The target is a MADF domain-containing protein from Acanthoscelides obtectus.

Target sequence: MNHLKIDTELLISAIESKNCIWDIACDEYKNRDIKNAAFLEVAAVVVHEFDRLSEKEKHETVLLIQKRWKTARDAYVRDRAKL

Starting nanobody, numbered sequentially along the chain: EVQLVESGGGLVQPGGSLRLSCTASGMSFSDRTAGWYRQAPGNQRELAATILSDGFPLYADSVKGRFTISRDKNTVYLQMNSLKPEDTAVYYCHLLVLPSPYSPDHYWGQGTQVTVSS

Structure prediction before any mutation:
Amino acid sequence: MNHLKIDTELLISAIESKNCIWDIACDEYKNRDIKNAAFLEVAAVVVHEFDRLSEKEKHETVLLIQKRWKTARDAYVRDRAKL
Amino acid sequence: EVQLVESGGGLVQPGGSLRLSCTASGMSFSDRTAGWYRQAPGNQRELAATILSDGFPLYADSVKGRFTISRDKNTVYLQMNSLKPEDTAVYYCHLLVLPSPYSPDHYWGQGTQVTVSS
């Protein structure tokens, strides 16, 4: 399947729990292995039947999640600036 | 060997409640992502509720406010209240293990049927 359905609200909620992905003050933020594990945990939870994807598809899915996180974060920062 | 054993499924009327339990052997749920997925006939398996490795609970929008996930060392629970016919599915216990930052292992229970019908 070339299109993966990802619930954006669920994705944002999952990533918010993972300080190492977004909190520059968190010691783990600079640790590539910890961040990769966090993104992998999020992907495994939010992506339908992630465990059945090939290794190539899993990698591409994690990259897609990282891109969607960046987009959602940028929109969130913009919306907060209007408060 | 990791084994997940589910219980608590059954037939219930709309508005009713059920409590699912999943007991792990060979590995604990502490500091790990574990929860419940469900699959209705003809659909993909989807998340119902899970607790992430740091303890944060996630719920699908369709169950928020009605389902409550909790866990102890060897058991993960799903309290399902205000059940609706659309909650009818096989519910699978899930455990995610990350032996490395790049290699996830998934463990699944056998599934327990939940049927919500008049």

All structures and effects on binding described here were computed, and none has been tested by experiment.

## Design 1

The starting nanobody, the first working design, received four substitutions: Thr50 to Gln in CDR2, and Leu96 to Tyr, Leu98 to Phe and Tyr102 to His in CDR3. Thr50 had rested on the target's Val45, Leu96 on its Glu41 and Ala44, and Leu98 on its Ala37 and Leu40, while Tyr102 had touched its Asp33 and Asn36.

What these substitutions produced was much weaker predicted binding. No reliable pose emerged, so crowding of the target's helix by the larger side chains was only a possible explanation.

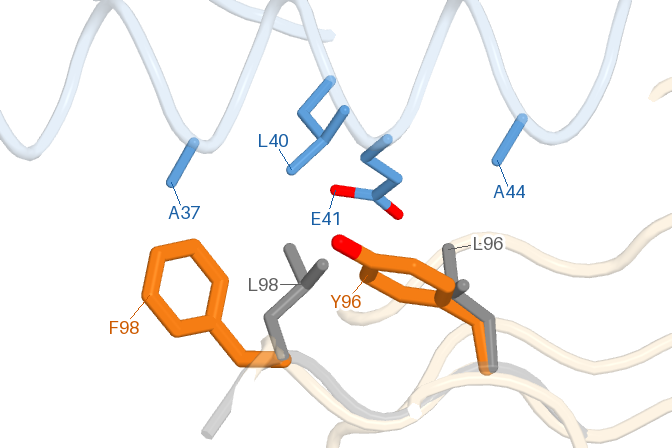
Leu98 to Phe and Leu96 to Tyr are overlaid on the earlier pose near the target's Ala37, Leu40, Glu41 and Ala44, with old side chains gray, new ones orange and target residues blue. Dashes in these pictures mark polar contacts in a single prediction; the description keeps to bonds found in a majority of the models.

## Design 2

Phe56 to Leu replaced a CDR2 ring lying against the target's Ser17, and Ser103 to Ala altered a CDR3 residue that only grazed its Leu40.

The predicted effect on affinity was detrimental. The complex could not be modeled with confidence, leaving the cause unresolved.

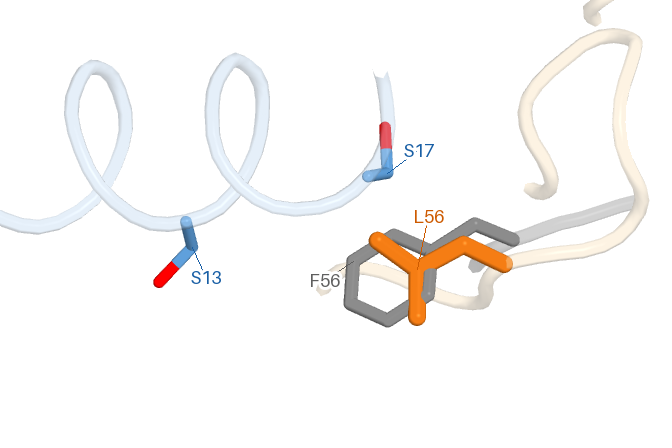
Phe56 to Leu is shown beside the target's Ser13 and Ser17.

## Design 3

The changes were Asp54 to Gln and Leu98 to Ile. Asp54, in CDR2, had formed a salt bridge with the target's Lys18, and Leu98 had contacted its Ala37 and Leu40.

The binder's predicted hold became tighter, and this became the working design. Gln54 lay against the target's Ser17 and Lys18, hydrogen bonding to both and to the Ser17 backbone, while Ile98 met its Leu40 and Glu41. An amide can both donate and accept hydrogen bonds, which may have outweighed the lost salt bridge, although Ile98 could also have contributed.

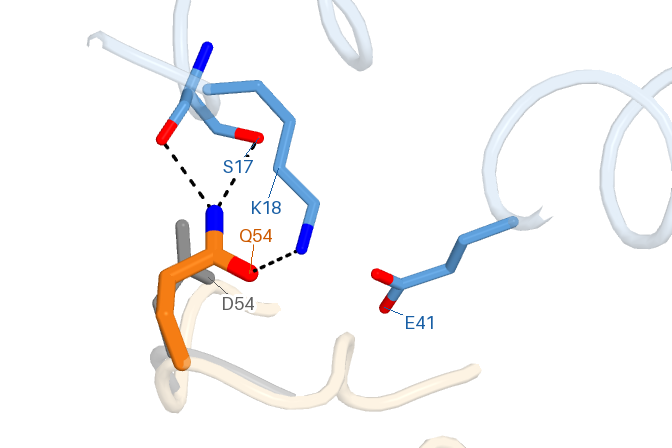
Asp54 to Gln is shown with the target's Ser17, Lys18 and Glu41.

## Design 4

Thr33 to Tyr, in CDR1, was paired with Leu96 to Arg. Both original residues had pressed against the target's Glu41, with Thr33 also hydrogen bonding to it and Leu96 reaching its Ala44.

When these were introduced, the predicted complex was much weaker, and its geometry was uncertain. Arginine might seem a natural partner for glutamate, but two long side chains may not have fitted around this one.

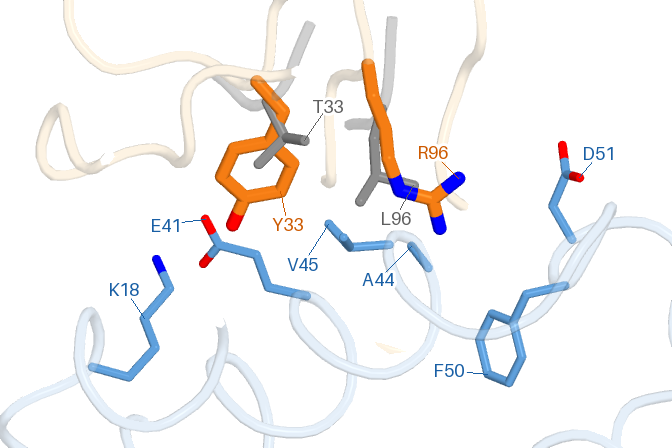
Leu96 to Arg and Thr33 to Tyr are shown with target residues including Lys18, Glu41, Ala44 and Asp51.

## Design 5

This design combined Thr50 to Ser, Phe56 to Leu, Leu58 to Phe and Ile98 to Val. On the target, Thr50 had touched Val45, Phe56 had touched Ser17, and Ile98 had met Leu40 and Glu41. Leu58, in CDR2, had covered the target's Leu10, Ser13 and Ala14.

Against the working design, it was predicted to be far weaker, with no trustworthy pose. Trimming three side chains while enlarging another plausibly spoiled the fit between the surfaces.

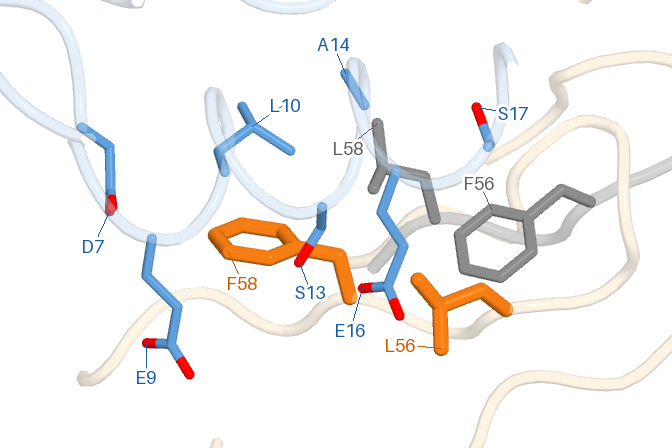
Leu58 to Phe and Phe56 to Leu are shown with target residues including Leu10, Ser13, Ala14 and Ser17.

## Design 6

Ser53 to Arg was made with Tyr102 to Glu. Ser53, in CDR2, had hydrogen bonded to the target's Lys18 and Glu41, whereas Tyr102 by now only brushed its Asp33 and Leu40.

The pair was predicted to reduce affinity sharply. The model settled on no clear arrangement, but like charges may have been involved: Arg53 would sit near the target's Lys18, and Glu102 near its Asp33.

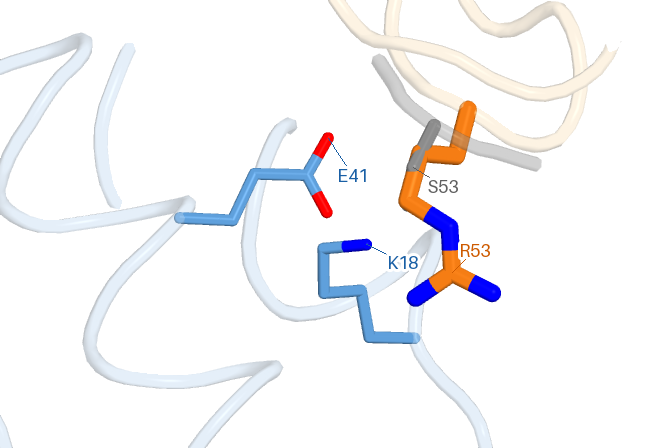
Ser53 to Arg is shown with the target's Lys18 and Glu41.

## Design 7

Gln54 to Phe replaced the amide bonded to the target's Ser17 and Lys18. Tyr59 to Leu changed a CDR2 residue at the fringe of the target's Leu10.

The result was much weaker predicted binding, without a dependable pose. A phenyl ring cannot make the hydrogen bonds that Gln54 had made, a likely cost.

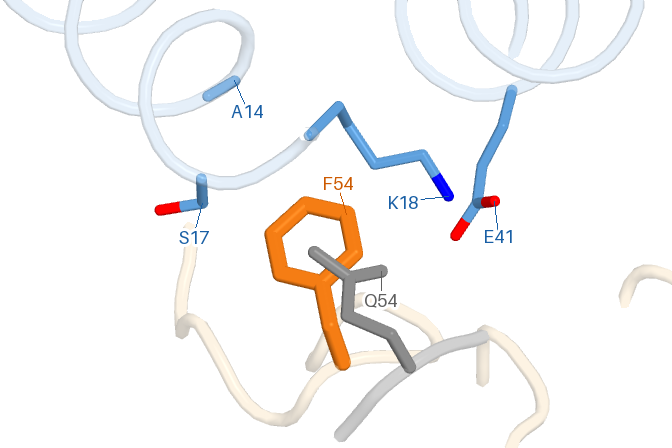
Gln54 to Phe is shown with the target's Ala14, Ser17, Lys18 and Glu41.

## Design 8

Thr50 to Arg altered the contact with the target's Val45, and Tyr102 to Phe removed a hydroxyl from a ring skimming its Asp33 and Leu40.

The expected effect on affinity was strongly detrimental, and the binder could not be placed reliably. Arg50 was the likelier culprit, since it would bring a long, charged side chain to a nonpolar contact.

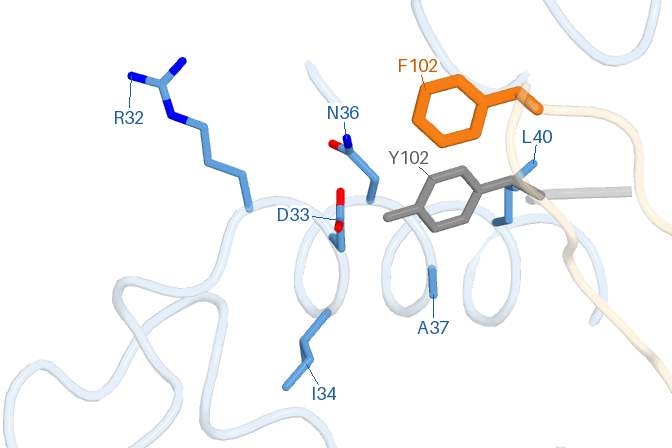
Tyr102 to Phe is shown with target residues including Asp33, Asn36, Ala37 and Leu40.

## Design 9

The changes were Ser53 to Tyr and Leu58 to Trp. Ser53 had bridged the target's Lys18 and Glu41, and Leu58 had lain across its Leu10, Ser13 and Ala14.

The modeled hold was far looser, and no convincing pose was found. Either site may have lacked room for a large ring.

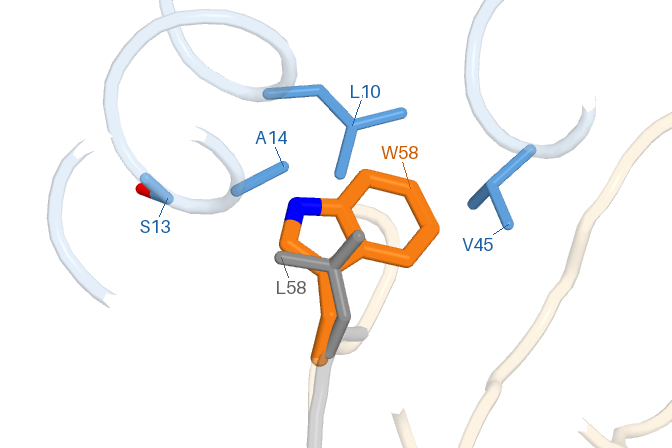
Leu58 to Trp is overlaid on the earlier pose near the target's Leu10, Ser13, Ala14 and Val45.

## Design 10

CDR2 received Leu52 to Glu, Ser53 to Arg, Leu58 to Asn and Tyr59 to Met. On the target, Leu52 had contacted Ala14 and Glu41, Ser53 had bonded to Lys18 and Glu41, Leu58 had covered Leu10, Ser13 and Ala14, and Tyr59 had grazed Leu10.

With these introduced, the predicted complex was much weaker and its structure unresolved. Making both leucines polar probably sacrificed hydrophobic packing, and Glu52 risked repelling the target's Glu41.

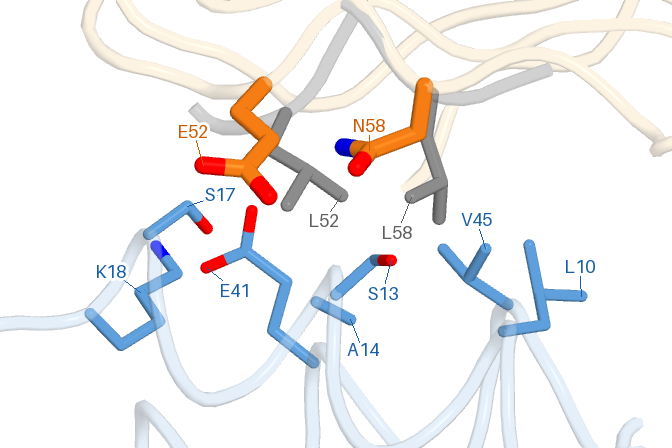
Leu52 to Glu and Leu58 to Asn are overlaid on the earlier pose near target residues including Leu10, Ala14 and Glu41.

## Design 11

Leu52 to Tyr enlarged the side chain between the target's Ala14 and Glu41. Pro104 to Ser changed a CDR3 residue resting on its Leu40.

Relative to the working design, predicted binding was weaker. Tyr52 hydrogen bonded to the target's Ala14 backbone and spread onto its Ser17, Lys18 and Val45. Ser104 kept the Leu40 contact, and the binder's Pro101 gained a backbone hydrogen bond to the target's Asn36. However, the binder's Ser53 lost its bond to the target's Lys18, and Gln54 lost one to Ser17, suggesting that the ring made its contacts at its neighbors' expense.

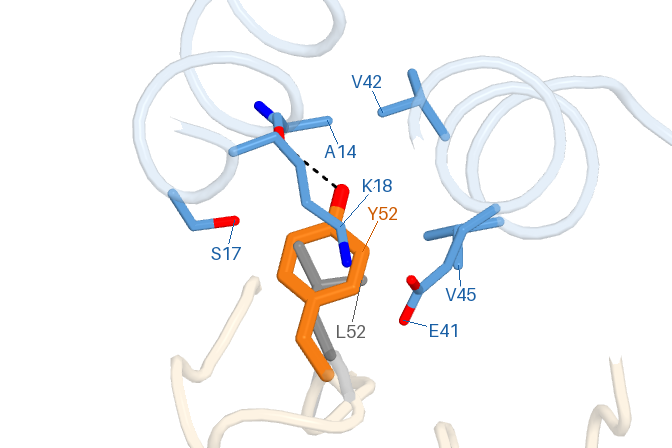
Leu52 to Tyr is shown with target residues including Ala14, Ser17, Lys18 and Glu41.

## Design 12

Leu96 to Phe was combined with Tyr102 to Asn. Leu96 had sat against the target's Glu41 and Ala44, and Tyr102 had lightly touched its Asp33 and Leu40.

The variant was predicted to reduce affinity greatly, and its pose was unreliable. As with tyrosine and arginine earlier, position 96 may have lacked space for the replacement.

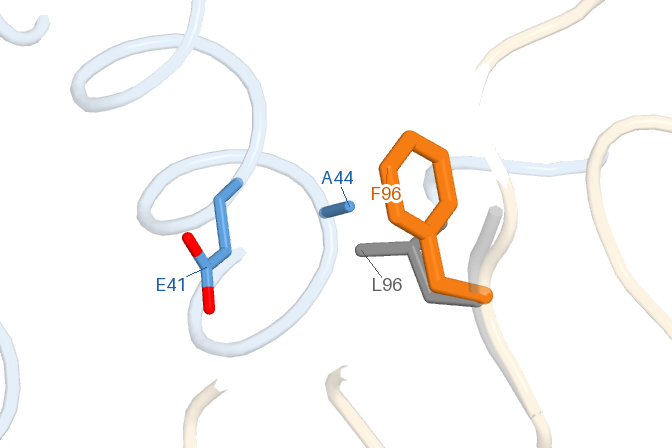
Leu96 to Phe is overlaid on the earlier pose beside the target's Glu41 and Ala44.

## Design 13

This design carried Ser53 to Asp, Gln54 to Asn, Phe56 to Ile and Pro99 to Leu. On the target, Ser53 had bonded to Lys18 and Glu41, Gln54 had bonded to Ser17 and Lys18, and Phe56 had leaned on Ser17. Pro99, in CDR3, had made no lasting contact.

Together they produced tighter predicted binding, and all four entered the working design. Asp53 formed a salt bridge with the target's Lys18 and kept a backbone hydrogen bond to its Glu41, despite their like charges. Asn54 bonded to the target's Ser17 backbone, Ile56 rested on Ser17, and Leu99 stayed clear. The binder's Leu52 shifted from the target's Ala14 to its Lys18. Having both a salt bridge and an amide in this loop may explain the gain, though no substitution was isolated.

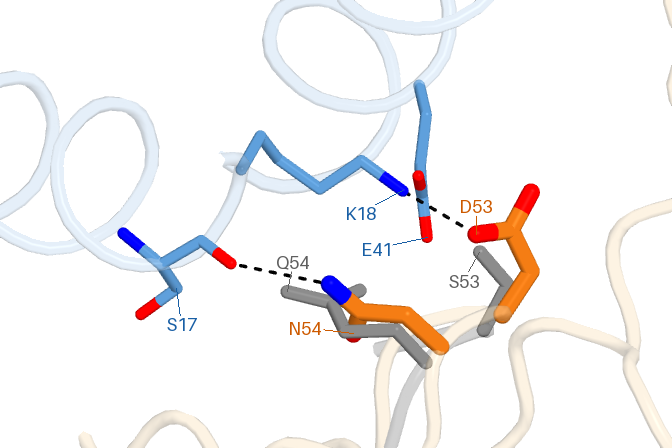
Ser53 to Asp and Gln54 to Asn are shown with the target's Ser17, Lys18 and Glu41.

## Design 14

Ala34 to Val changed a CDR1 residue with no steady target contact, and Pro104 to Ala replaced the ring against the target's Leu40.

The predicted effect on affinity was beneficial, and both were carried forward. Val34 remained off the interface, and Ala104 only grazed Leu40. The new contacts arose in the binder's framework, where Tyr37 hydrogen bonded to the target's Ala44 backbone and Leu47 met its Val45. The benefit was therefore probably indirect, perhaps from a small change in how the binder sat.

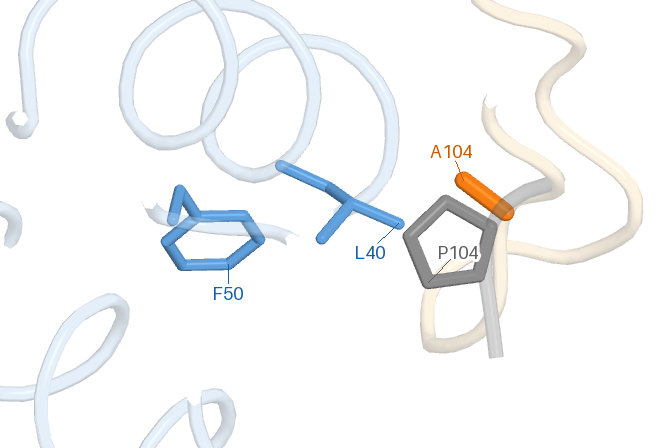
Pro104 to Ala is shown with the target's Leu40 and Phe50.

## Design 15

The changes were Leu52 to Asn and Ser103 to Leu. Leu52 had lain against the target's Lys18 and Glu41, and Ser103 had brushed its Leu40.

The predicted hold was looser. Asn52 hydrogen bonded to the target's Ser17, while Leu103 only skimmed its Leu40 and Glu55. The binder's Asn54 lost its own bond to Ser17, and Asp53 lost its backbone bond and packing with the target's Glu41. The new amide seemed to compete with an existing one while giving up leucine's packing.

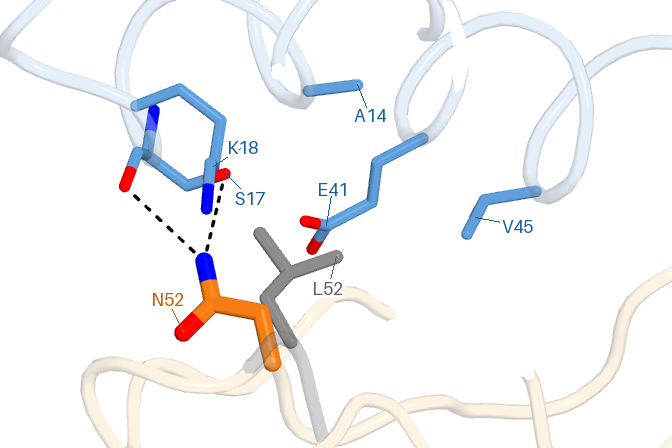
Leu52 to Asn is shown with target residues including Ser17, Lys18 and Glu41.

## Design 16

Thr50 to Tyr, Leu52 to Trp, Pro101 to His and Ala104 to Ile all added bulk. On the target, Thr50 had touched Val45, Leu52 had touched Lys18 and Glu41, Pro101 in CDR3 had met Asp33, and Ala104 had grazed Leu40.

When they were introduced, the computed complex was far weaker. Tyr50 and His101 kept the old partners, His101 added a backbone bond to the target's Asn36, and Trp52 and Ile104 packed more widely. Yet the binder's Tyr37 and Gln44 lost hydrogen bonds to the target's Ala44 and His48, and Thr33 no longer packed against its Glu41. The added bulk may have nudged the binder out of position.

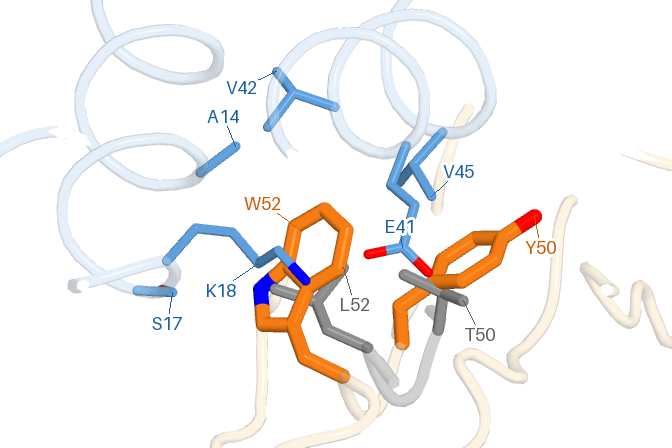
Leu52 to Trp and Thr50 to Tyr are shown with target residues including Ala14, Lys18, Glu41 and Val45.

## Design 17

This design combined Asn54 to Ala, Tyr59 to Met, Leu96 to Met and Pro101 to Asp. On the target, Asn54 had bonded to the Ser17 backbone, Tyr59 had grazed Leu10, Leu96 had contacted Glu41 and Ala44, and Pro101 had touched Asp33.

Compared with the working design, it was predicted to be much weaker. Ala54 lost the hydrogen bond, and Asp101 placed a negative charge beside the target's Asp33, both plausible costs. Met59 changed little and Met96 also reached the target's Leu40, but the binder's Tyr37 and Leu47 lost contacts with its Val45.

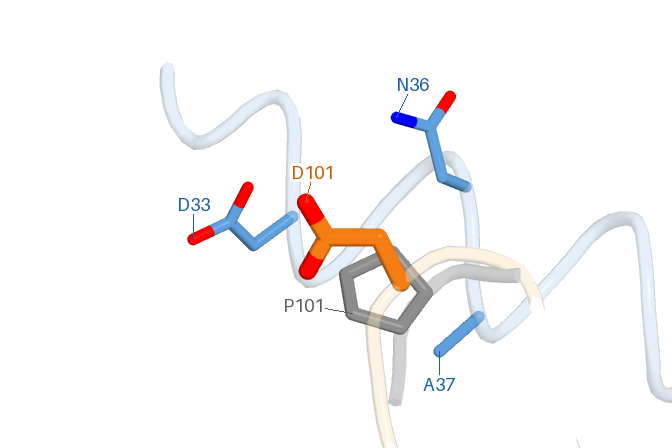
Pro101 to Asp is shown with the target's Asp33, Asn36 and Ala37.

## Design 18

Thr33 to Gly was paired with Leu52 to Asn. Thr33 had hydrogen bonded to the target's Glu41, and Leu52 had rested on its Lys18 and Glu41.

The pair was predicted to reduce affinity severely, with no credible pose. Asn52 had already appeared in a milder loss, so removing the threonine's hydroxyl and packing may have deepened the damage.

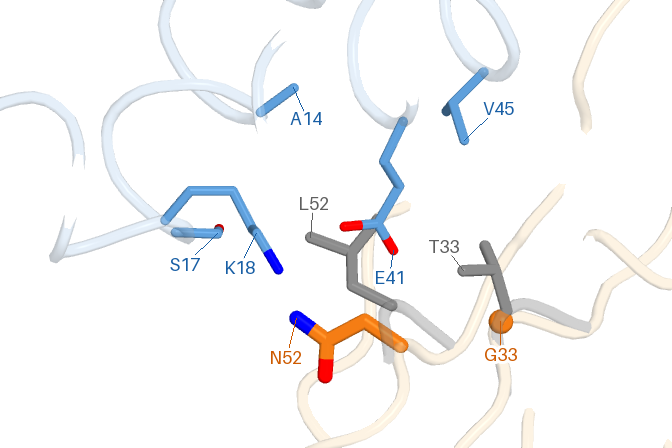
Leu52 to Asn and Thr33 to Gly are overlaid on the earlier pose near target residues including Lys18 and Glu41.

## Design 19

Tyr59 to Gly and Ser100 to Thr, the latter in CDR3, changed residues only marginally touching the target's Leu10 and Leu40, respectively.

What they produced was essentially unaltered predicted binding, and neither was kept. Both contacts stayed faint, although the binder's Ile98 slipped off the target's Glu41. The tyrosine ring apparently contributed little.

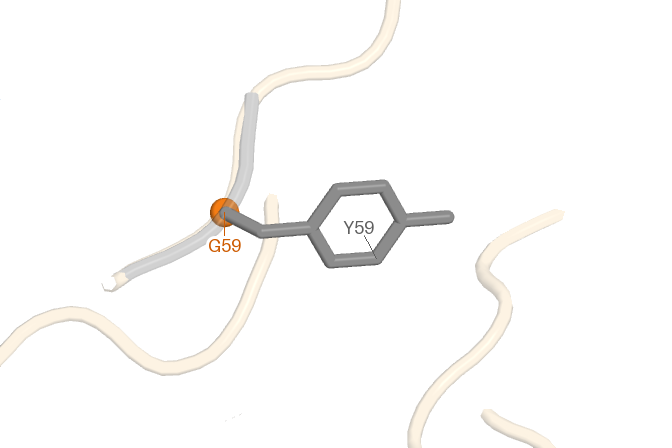
Tyr59 to Gly is shown, with no target residue near enough to draw.

## What the predictions favor

Design 14 was the best overall, predicted to bind far better than the starting nanobody, with a moderately confident modeled interface. It carried Ala34 to Val, Ser53 to Asp, Asp54 to Asn (by way of Gln), Phe56 to Ile, Leu98 to Ile, Pro99 to Leu and Pro104 to Ala.

Final sequence: EVQLVESGGGLVQPGGSLRLSCTASGMSFSDRTVGWYRQAPGNQRELAATILDNGIPLYADSVKGRFTISRDKNTVYLQMNSLKPEDTAVYYCHLLVILSPYSADHYWGQGTQVTVSS

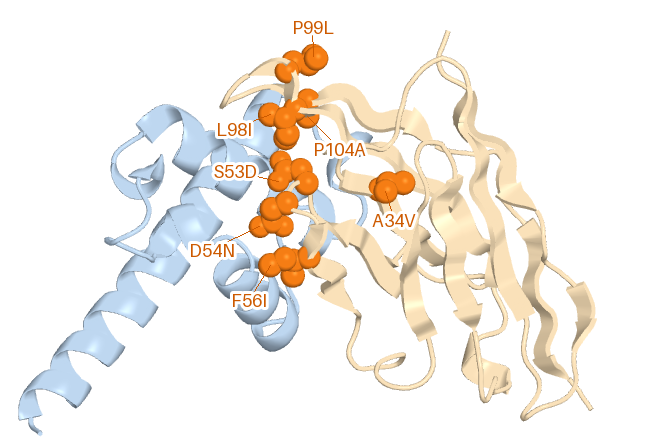
The final complex is shown with the target pale blue, the binder pale orange and side chains that differ from the start as orange spheres.

The predictions favored compact, mostly nonpolar side chains against the target's helices. These were the binder's Leu58 on the target's Leu10, Ser13 and Ala14, Thr50 on Val45, Leu52 on Lys18 and Glu41, Leu96 on Glu41 and Ala44, and Ile98 on Leu40 and Glu41. Every design that replaced binder residue 50, 52, 58 or 96 fared worse, although each also carried other substitutions.

Around the target's Ser17, Lys18 and Glu41, the models preferred short polar groups on the binder: a hydroxyl at 33, a carboxylate at 53 and an amide at 54. The unaltered framework held the rest of the site, with the binder's Tyr37, Gln44, Arg45, Leu47 and Trp108 engaging mainly the target's stretch from Ala44 to Asp51.

The predictions argued against large rings or arginine at binder positions 33, 50, 53 and 96, rings at 52, 54 and 58, polar replacements for Leu52, and negative charge facing the target's Asp33. Extra contacts from one side chain did not appear to pay when its neighbors lost their hydrogen bonds.